# Designing a minibinder for a DUF6398 protein

A proline sits in a loop of this target, a DUF6398 domain-containing protein from Bacteroidota, with phenylalanines and charged side chains nearby. A 65-residue minibinder meets this site with its second and third helices. The structures here are computed models, so every effect on binding is a prediction too.

Target sequence: MNTEKIENQKQQILDLLRDFCSQKLDEEYFKLAERLTLKLARKRNSPLATGQPKIWAAAIIHALGTINFLFDKSFDPYLSVDDINNYFGTNKSTSGNKSRQIRDLLKLSPFDNEFSTQNIQDNDPFADFVMVDGLIVPLDTLPEQYQREVRQARAEGKDISFTTQ

Starting binder: MITKEEKEELLEEFKEELEEFKDYFSEEEFEDLFDFFEEMIERNNNRFRIKLAFAFLKYLFREKR

A model of the two together, with the target as the first chain:
Amino acid sequence: MNTEKIENQKQQILDLLRDFCSQKLDEEYFKLAERLTLKLARKRNSPLATGQPKIWAAAIIHALGTINFLFDKSFDPYLSVDDINNYFGTNKSTSGNKSRQIRDLLKLSPFDNEFSTQNIQDNDPFADFVMVDGLIVPLDTLPEQYQREVRQARAEGKDISFTTQ
Amino acid sequence: MITKEEKEELLEEFKEELEEFKDYFSEEEFEDLFDFFEEMIERNNNRFRIKLAFAFLKYLFREKR
């Protein structure tokens, strides 16, 4: 029962996301939205077991938009939160709250390794920085061995920070 | 490469955006954030990356609320 319901929910959400992204965004956003939907569906006690597919679809786009600066007019692509909710026929507060639930559950933030657009990943303004003792410092102020360690970890898709006490 | 005038404009825009969050920061914290953003501008010297840094800092401020 639960597995069949989650599968049906997942498919309905994916169909909505495909239609939305083909009309209002692009293939890259659909691939990110698809990946996010599948990750939610695979969670133990998946949250997709409840709720309306249209609210999930709006929330998934909102979550991706939040971490990829979709709602900032100075970037491309741009959509408003209203553009999303008007398309799906959803309430801004409801989809926004669900978006926050998604972002908290999956610990999503800008420059995420799995859910950031390629343009954002390629232009990370913190690429030349690293965290040391809770402070962000330029990577080139560290001894060369640590610089290599940071570059290697990042090439493997890992986070890295240091403590010196 | 951005000009000195452009750097100054970005710093003023950043200061204006921080006004919304002024009550959440001590004067020392505010100065530290301003110094950090100035360092980010200096190190990146690329308009698009600086715009992304600014967008990310605004994201962090909104998440604090």

Below, residues numbered up to 65 are the binder's and higher numbers are the target's. Each mutant is built on and compared with the working design, the best so far.

## The phenylalanine patch

What do F36L and A55I do to the starting binder? F36 rests on the target's F126 and I136, and A55 on F69 and F75. Predicted binding is greatly reduced, and the models give no reliable complex. Leucine may cover too little surface, or branched isoleucine may crowd a space that fits alanine.

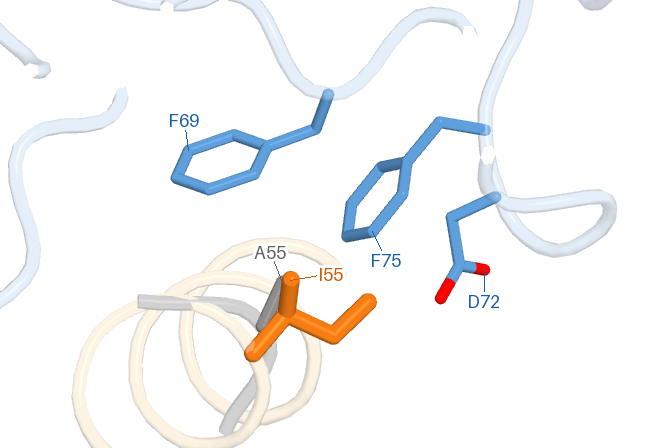
A55I near F69, D72 and F75, with the old side chain gray, the new one orange and target residues blue. Each close-up shows one of several predicted models, with close polar atoms joined by dashes; the text follows the consensus of the predictions, so the two can differ.

How does the binder take L52F with F56Q? L52 lies among F69, F75, N123 and P125, while F56 touches P110, F111 and F126. Predicted affinity is far lower. With no trustworthy placement to inspect, the cause is uncertain, but polar glutamine seems a poor substitute for a ring among nonpolar neighbors.

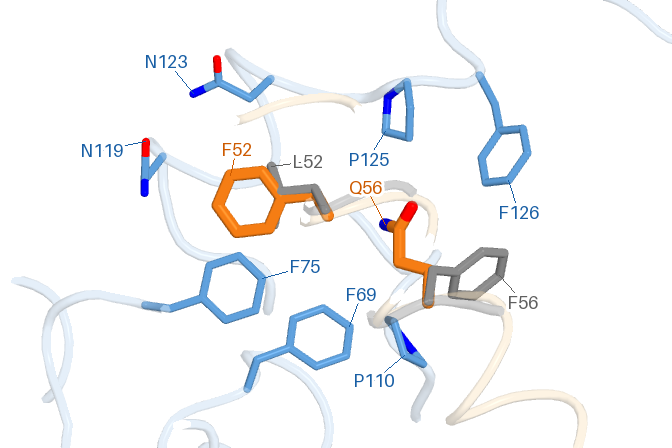
L52F and F56Q with F69, F75, P110, P125 and F126.

What about L52M, A53S and F56M? These revisit the same leucine and ring, along with A53, which touches P125. The set is expected to hurt. M52 trades N123 for F111 and I120, S53 and M56 keep their predecessors' partners, and K51 loses the target's S74. Flexible methionines may fit less snugly than the residues they replace.

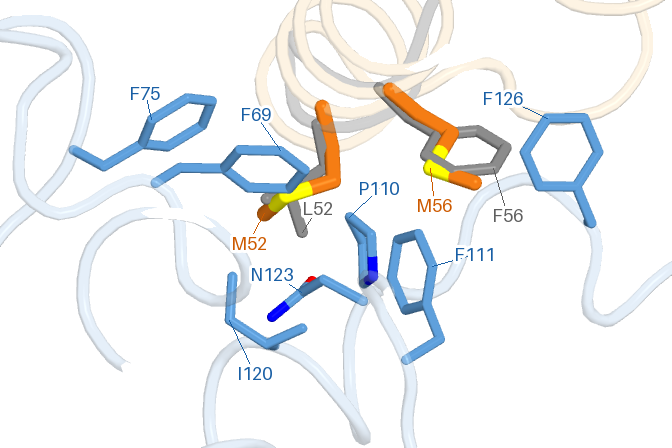
L52M and F56M with F69, F75, F111, I120 and F126.

Where do R43L, L52H and E63S lead? Besides changing the leucine by F69 and F75, they replace R43, which touches F129 and P138 and pairs with D140, and E63, which pairs with R100 and R103. Predicted binding is reduced. H52 exchanges P125 for F111 and I120, L43 keeps only F129, and S63 has no steady partner. The lost salt bridges plausibly outweigh a new one between R49 and D128.

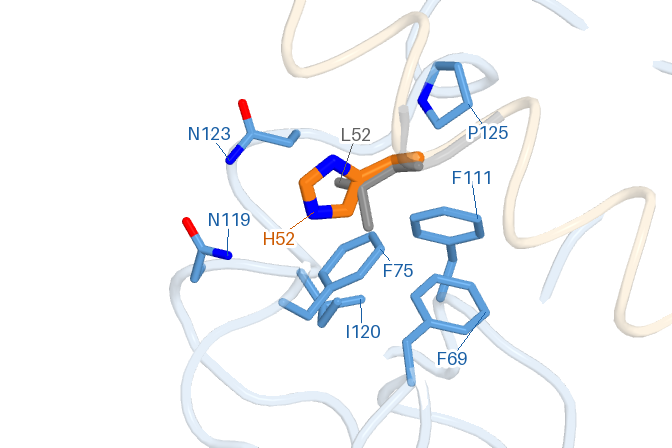
L52H among F69, F75, F111, I120 and N123.

## The strand edge and the space beside N123

What comes of D32N, L52N and Y59W? D32 has no steady target contact, L52 sits against F69, F75, N123 and P125, and Y59 touches T66 and P110. Predicted binding is improved, and this mutant becomes the working design.

N32 packs on L135 and I136 and hydrogen-bonds to the I136 backbone. N52 bonds to the N123 backbone while touching F75 and F111, and W59 lies on S109 and P110. Nearby, N44 releases P125 and N46 bonds to N123. Short amides that reach the target's backbone may explain the gain, although the three replacements share the credit.

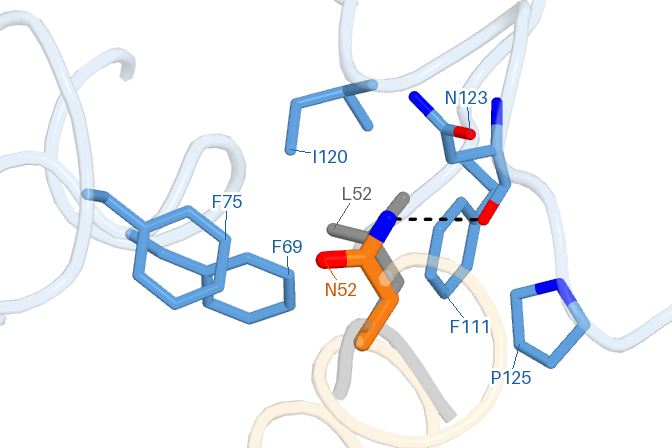
L52N beside F75, F111, N123 and P125.

And if N32S and N52L follow? Both asparagines bond to target backbone, at I136 and N123 respectively. Predicted affinity is lower. S32 keeps its hydrogen bond but stops packing on I136, while L52 touches F69, F75, I120 and N123 with no polar group to offer. The missing bond to N123 is a likely cost.

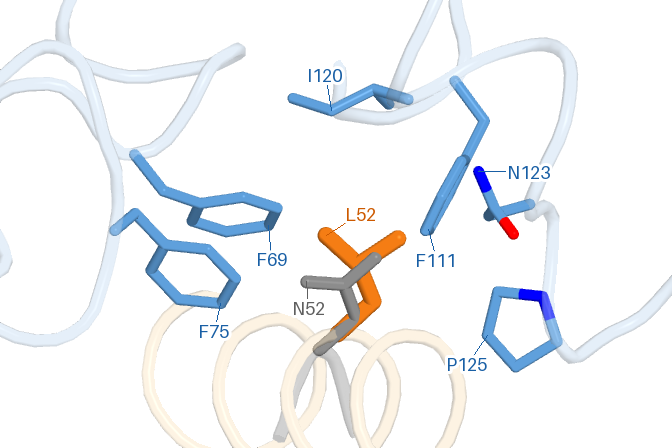
N52L with F69, F75, I120 and N123.

How does A55Y fare alongside W59F? A55 faces F69 and F75, and W59 covers S109 and P110. The pair is expected to hurt badly, and no dependable complex emerges. As with isoleucine earlier, there may be too little room at 55, though the smaller ring at 59 could also matter.

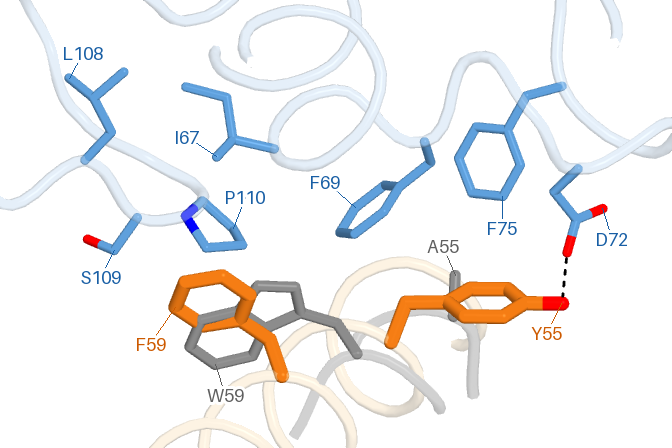
A55Y and W59F near F69, F75, S109 and P110.

What is the effect of N52Q with E63K? N52 bonds to the N123 backbone, and E63 pairs with R100 and R103. Predicted binding is sharply reduced. Q52 keeps that bond and adds another to the I120 backbone, but K63 finds no lasting partner and R49 loses D124 and D128. Placing a positive charge near two arginines is the more obvious suspect.

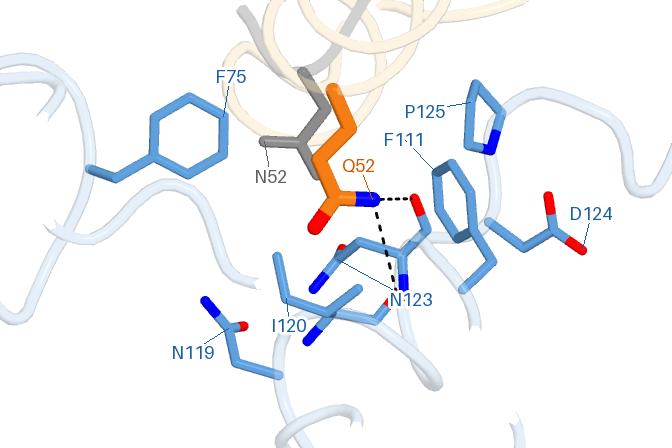
N52Q with F111, I120, N123 and P125.

## The P110 surface and the charged rim

What happens with R43L, F56L and E63L? R43 touches P138 and pairs with D140, F56 meets P110, F111 and F126, and E63 engages R100 and R103. Predicted affinity is much lower, and the binder's position becomes uncertain. Leucine can supply neither a salt bridge nor a flat ring, so any of the three could contribute.

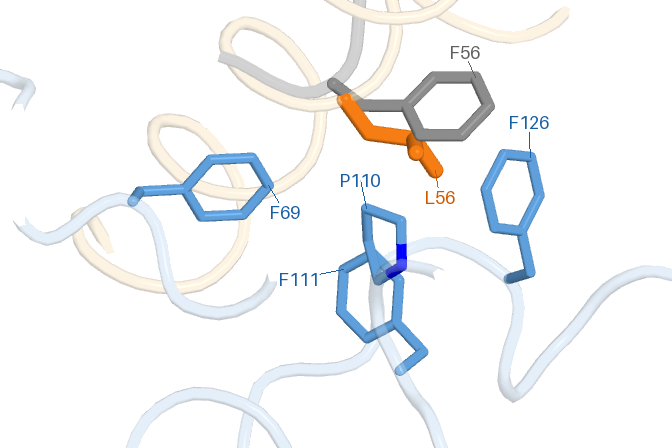
F56L near F69, P110, F111 and F126.

How do F25I and F56Y compare? F25 sits in a binder loop without steady target contact, and F56 lies on P110, F111 and F126. This pair is expected to help, and both replacements enter the working design. I25 also stays clear of the target, and Y56 keeps the same partners. R49 gains P125 and a bond to the D124 backbone, while R43 leaves P138. Tyrosine preserves the ring packing, but the contacts at the replaced positions do not explain the gain.

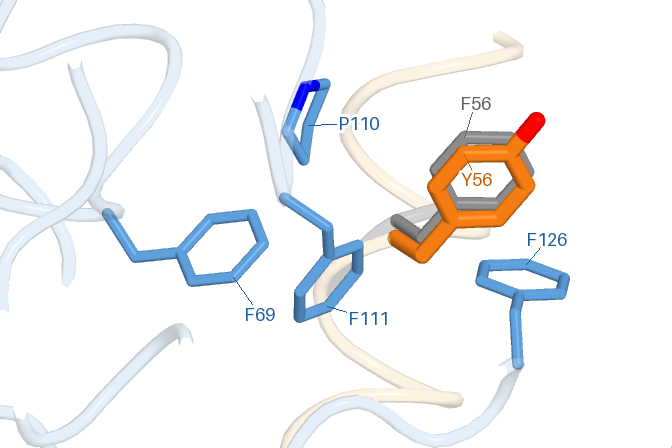
F56Y against P110, F111 and F126.

What follows from A53G and E63T? A53 rests on P125, and E63 holds R100 and R103. Predicted binding is greatly reduced. G53 only grazes the proline, and T63 makes no steady contact. Every replacement of E63 so far has come with a predicted loss, which points to its charge, though glycine may also loosen the helix.

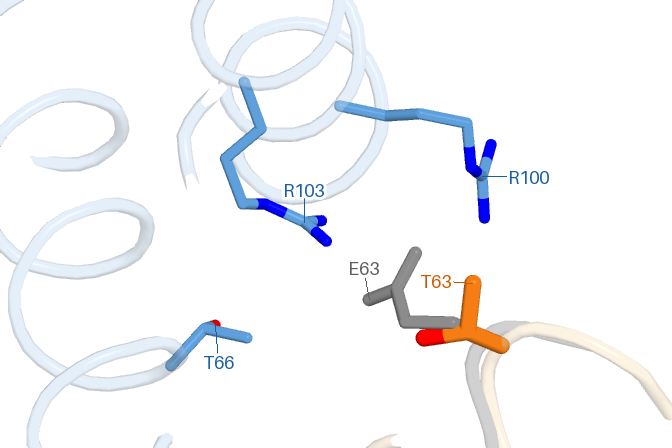
E63T near T66, R100 and R103.

What do F36T, N52F and A55I produce together? F36 now spans P125, F126, F129 and I136, N52 touches F111 and P125 and bonds to N123, and A55 meets F69 and F75. Predicted affinity is far lower, with no convincing bound arrangement. Stripping a ring, removing a hydrogen-bonding group and crowding a small position are all plausible causes.

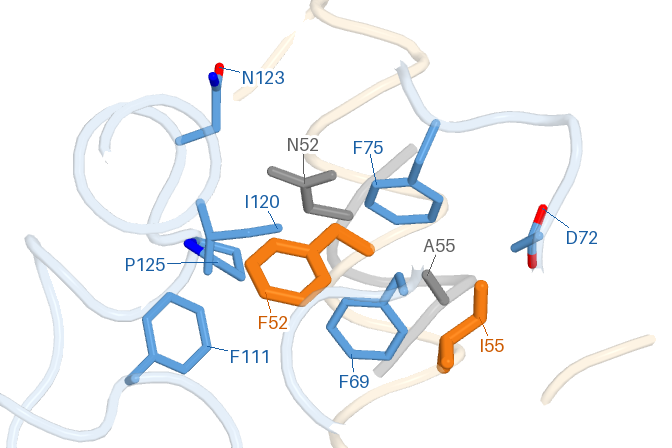
N52F and A55I among F69, F75, F111 and N123.

## The P125 loop and the adjoining strands

What does N32S do when paired with F36W? N32 packs on L135 and I136 and bonds to the latter's backbone, while F36 spans P125, F126, F129 and I136. Predicted binding is essentially unchanged, so the working design stays. S32 retains only the hydrogen bond. W36 keeps the phenylalanine's partners and bonds to the P125 backbone, so the replacements may each be tolerated or may offset one another.

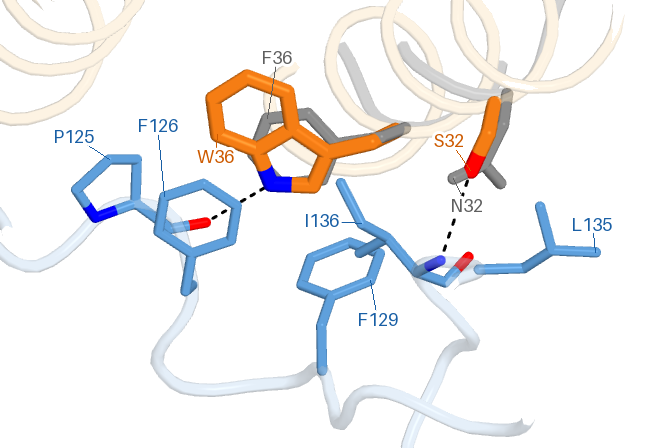
N32S and F36W with P125, F126, F129, L135 and I136.

And L33M with R49P? L33 just brushes I136, whereas R49 runs along N123, D124 and P125 and bonds to the D124 backbone. These are expected to hurt. M33 packs on I136, but P49 keeps only N123, and N46 loses its bond to that residue. Proline probably cannot match arginine's reach along this acidic loop.

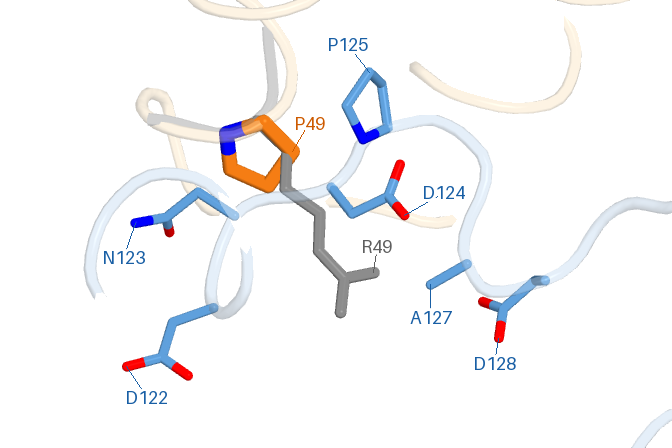
R49P beside N123, D124, P125 and D128.

How does the design respond to R43F, A53K and Y56H? R43 pairs with D140, A53 touches P125, and Y56 lies on P110, F111 and F126. Predicted binding is strongly reduced, and the models cannot place the binder with confidence. The salt bridge is no longer possible, lysine may crowd the proline, and histidine offers a smaller, more polar ring.

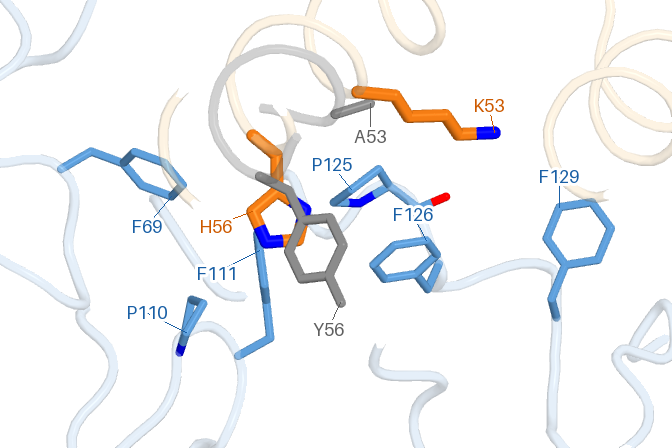
A53K and Y56H near P110, F111, P125 and F126.

What about F36Y and M40T? Both original residues touch P125 and F129, and F36 also reaches F126 and I136. Predicted affinity is much lower. Y36 swaps packing on P125 for a bond to its backbone, T40 scarcely reaches either partner, and R49 loses D124 and P125. Tryptophan makes a similar bond in a mutant with no predicted loss, so short, polar threonine seems the likelier problem.

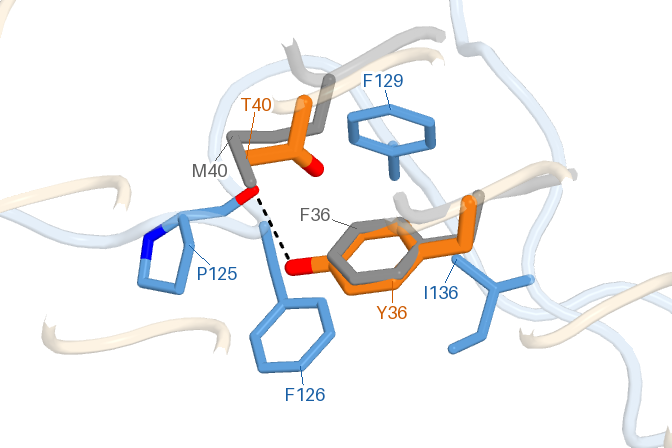
F36Y and M40T with P125, F126, F129 and I136.

Where do M40L and F48Q leave the binder? M40 packs on P125 and F129, and F48 on N123. Predicted binding is improved, and both replacements are kept. L40 and Q48 retain those partners, and R43 regains P138. Leucine may fill the nonpolar space with less flexibility, and glutamine may suit the polar N123, but neither is tested alone.

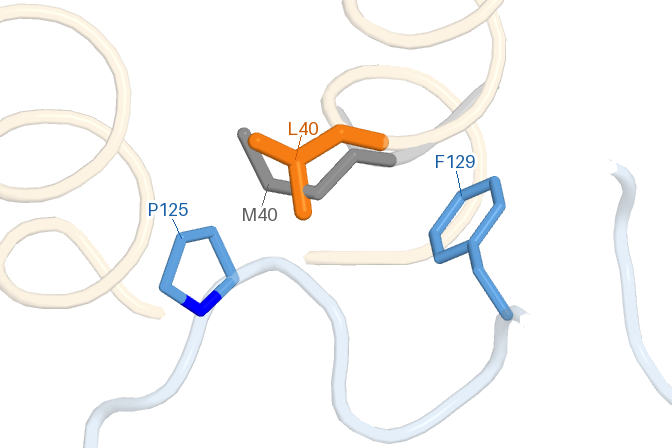
M40L against P125 and F129.

## What the target asks of a binder

That last mutant is the best overall. It carries F25I, D32N, M40L, F48Q, L52N, F56Y and Y59W, and its predicted binding is greatly improved over the start, with a confidently modeled interface.

Final binder: MITKEEKEELLEEFKEELEEFKDYISEEEFENLFDFFEELIERNNNRQRIKNAFAYLKWLFREKR

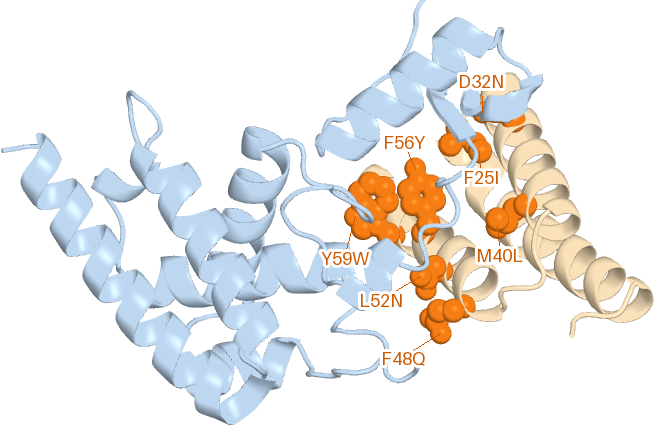
The final complex, with the target pale blue, the binder pale orange and side chains that differ from the start as orange spheres.

Because replacements always come in groups, the lessons for single positions are inferences. The predictions favor a nonpolar center around the target's P125 and its phenylalanines: phenylalanine or perhaps tryptophan at binder position 36, leucine or methionine at 40, and tyrosine or phenylalanine at 56. Tryptophan at 59 covers P110, and small alanines at 53 and 55 fit against P125 and the F69 and F75 rings.

Among polar contacts, the predictions favor asparagines at 32 and 52 to reach the backbone of I136 and N123, with glutamine accepted at 48. They also favor complementary charges at the rim: R43 for D140, R49 for the loop holding D124 and D128, and E63 for R100 and R103. They argue against removing or reversing those charges, adding bulk at 55, shrinking 36 or 40 to threonine, and giving up the six-membered ring at 56.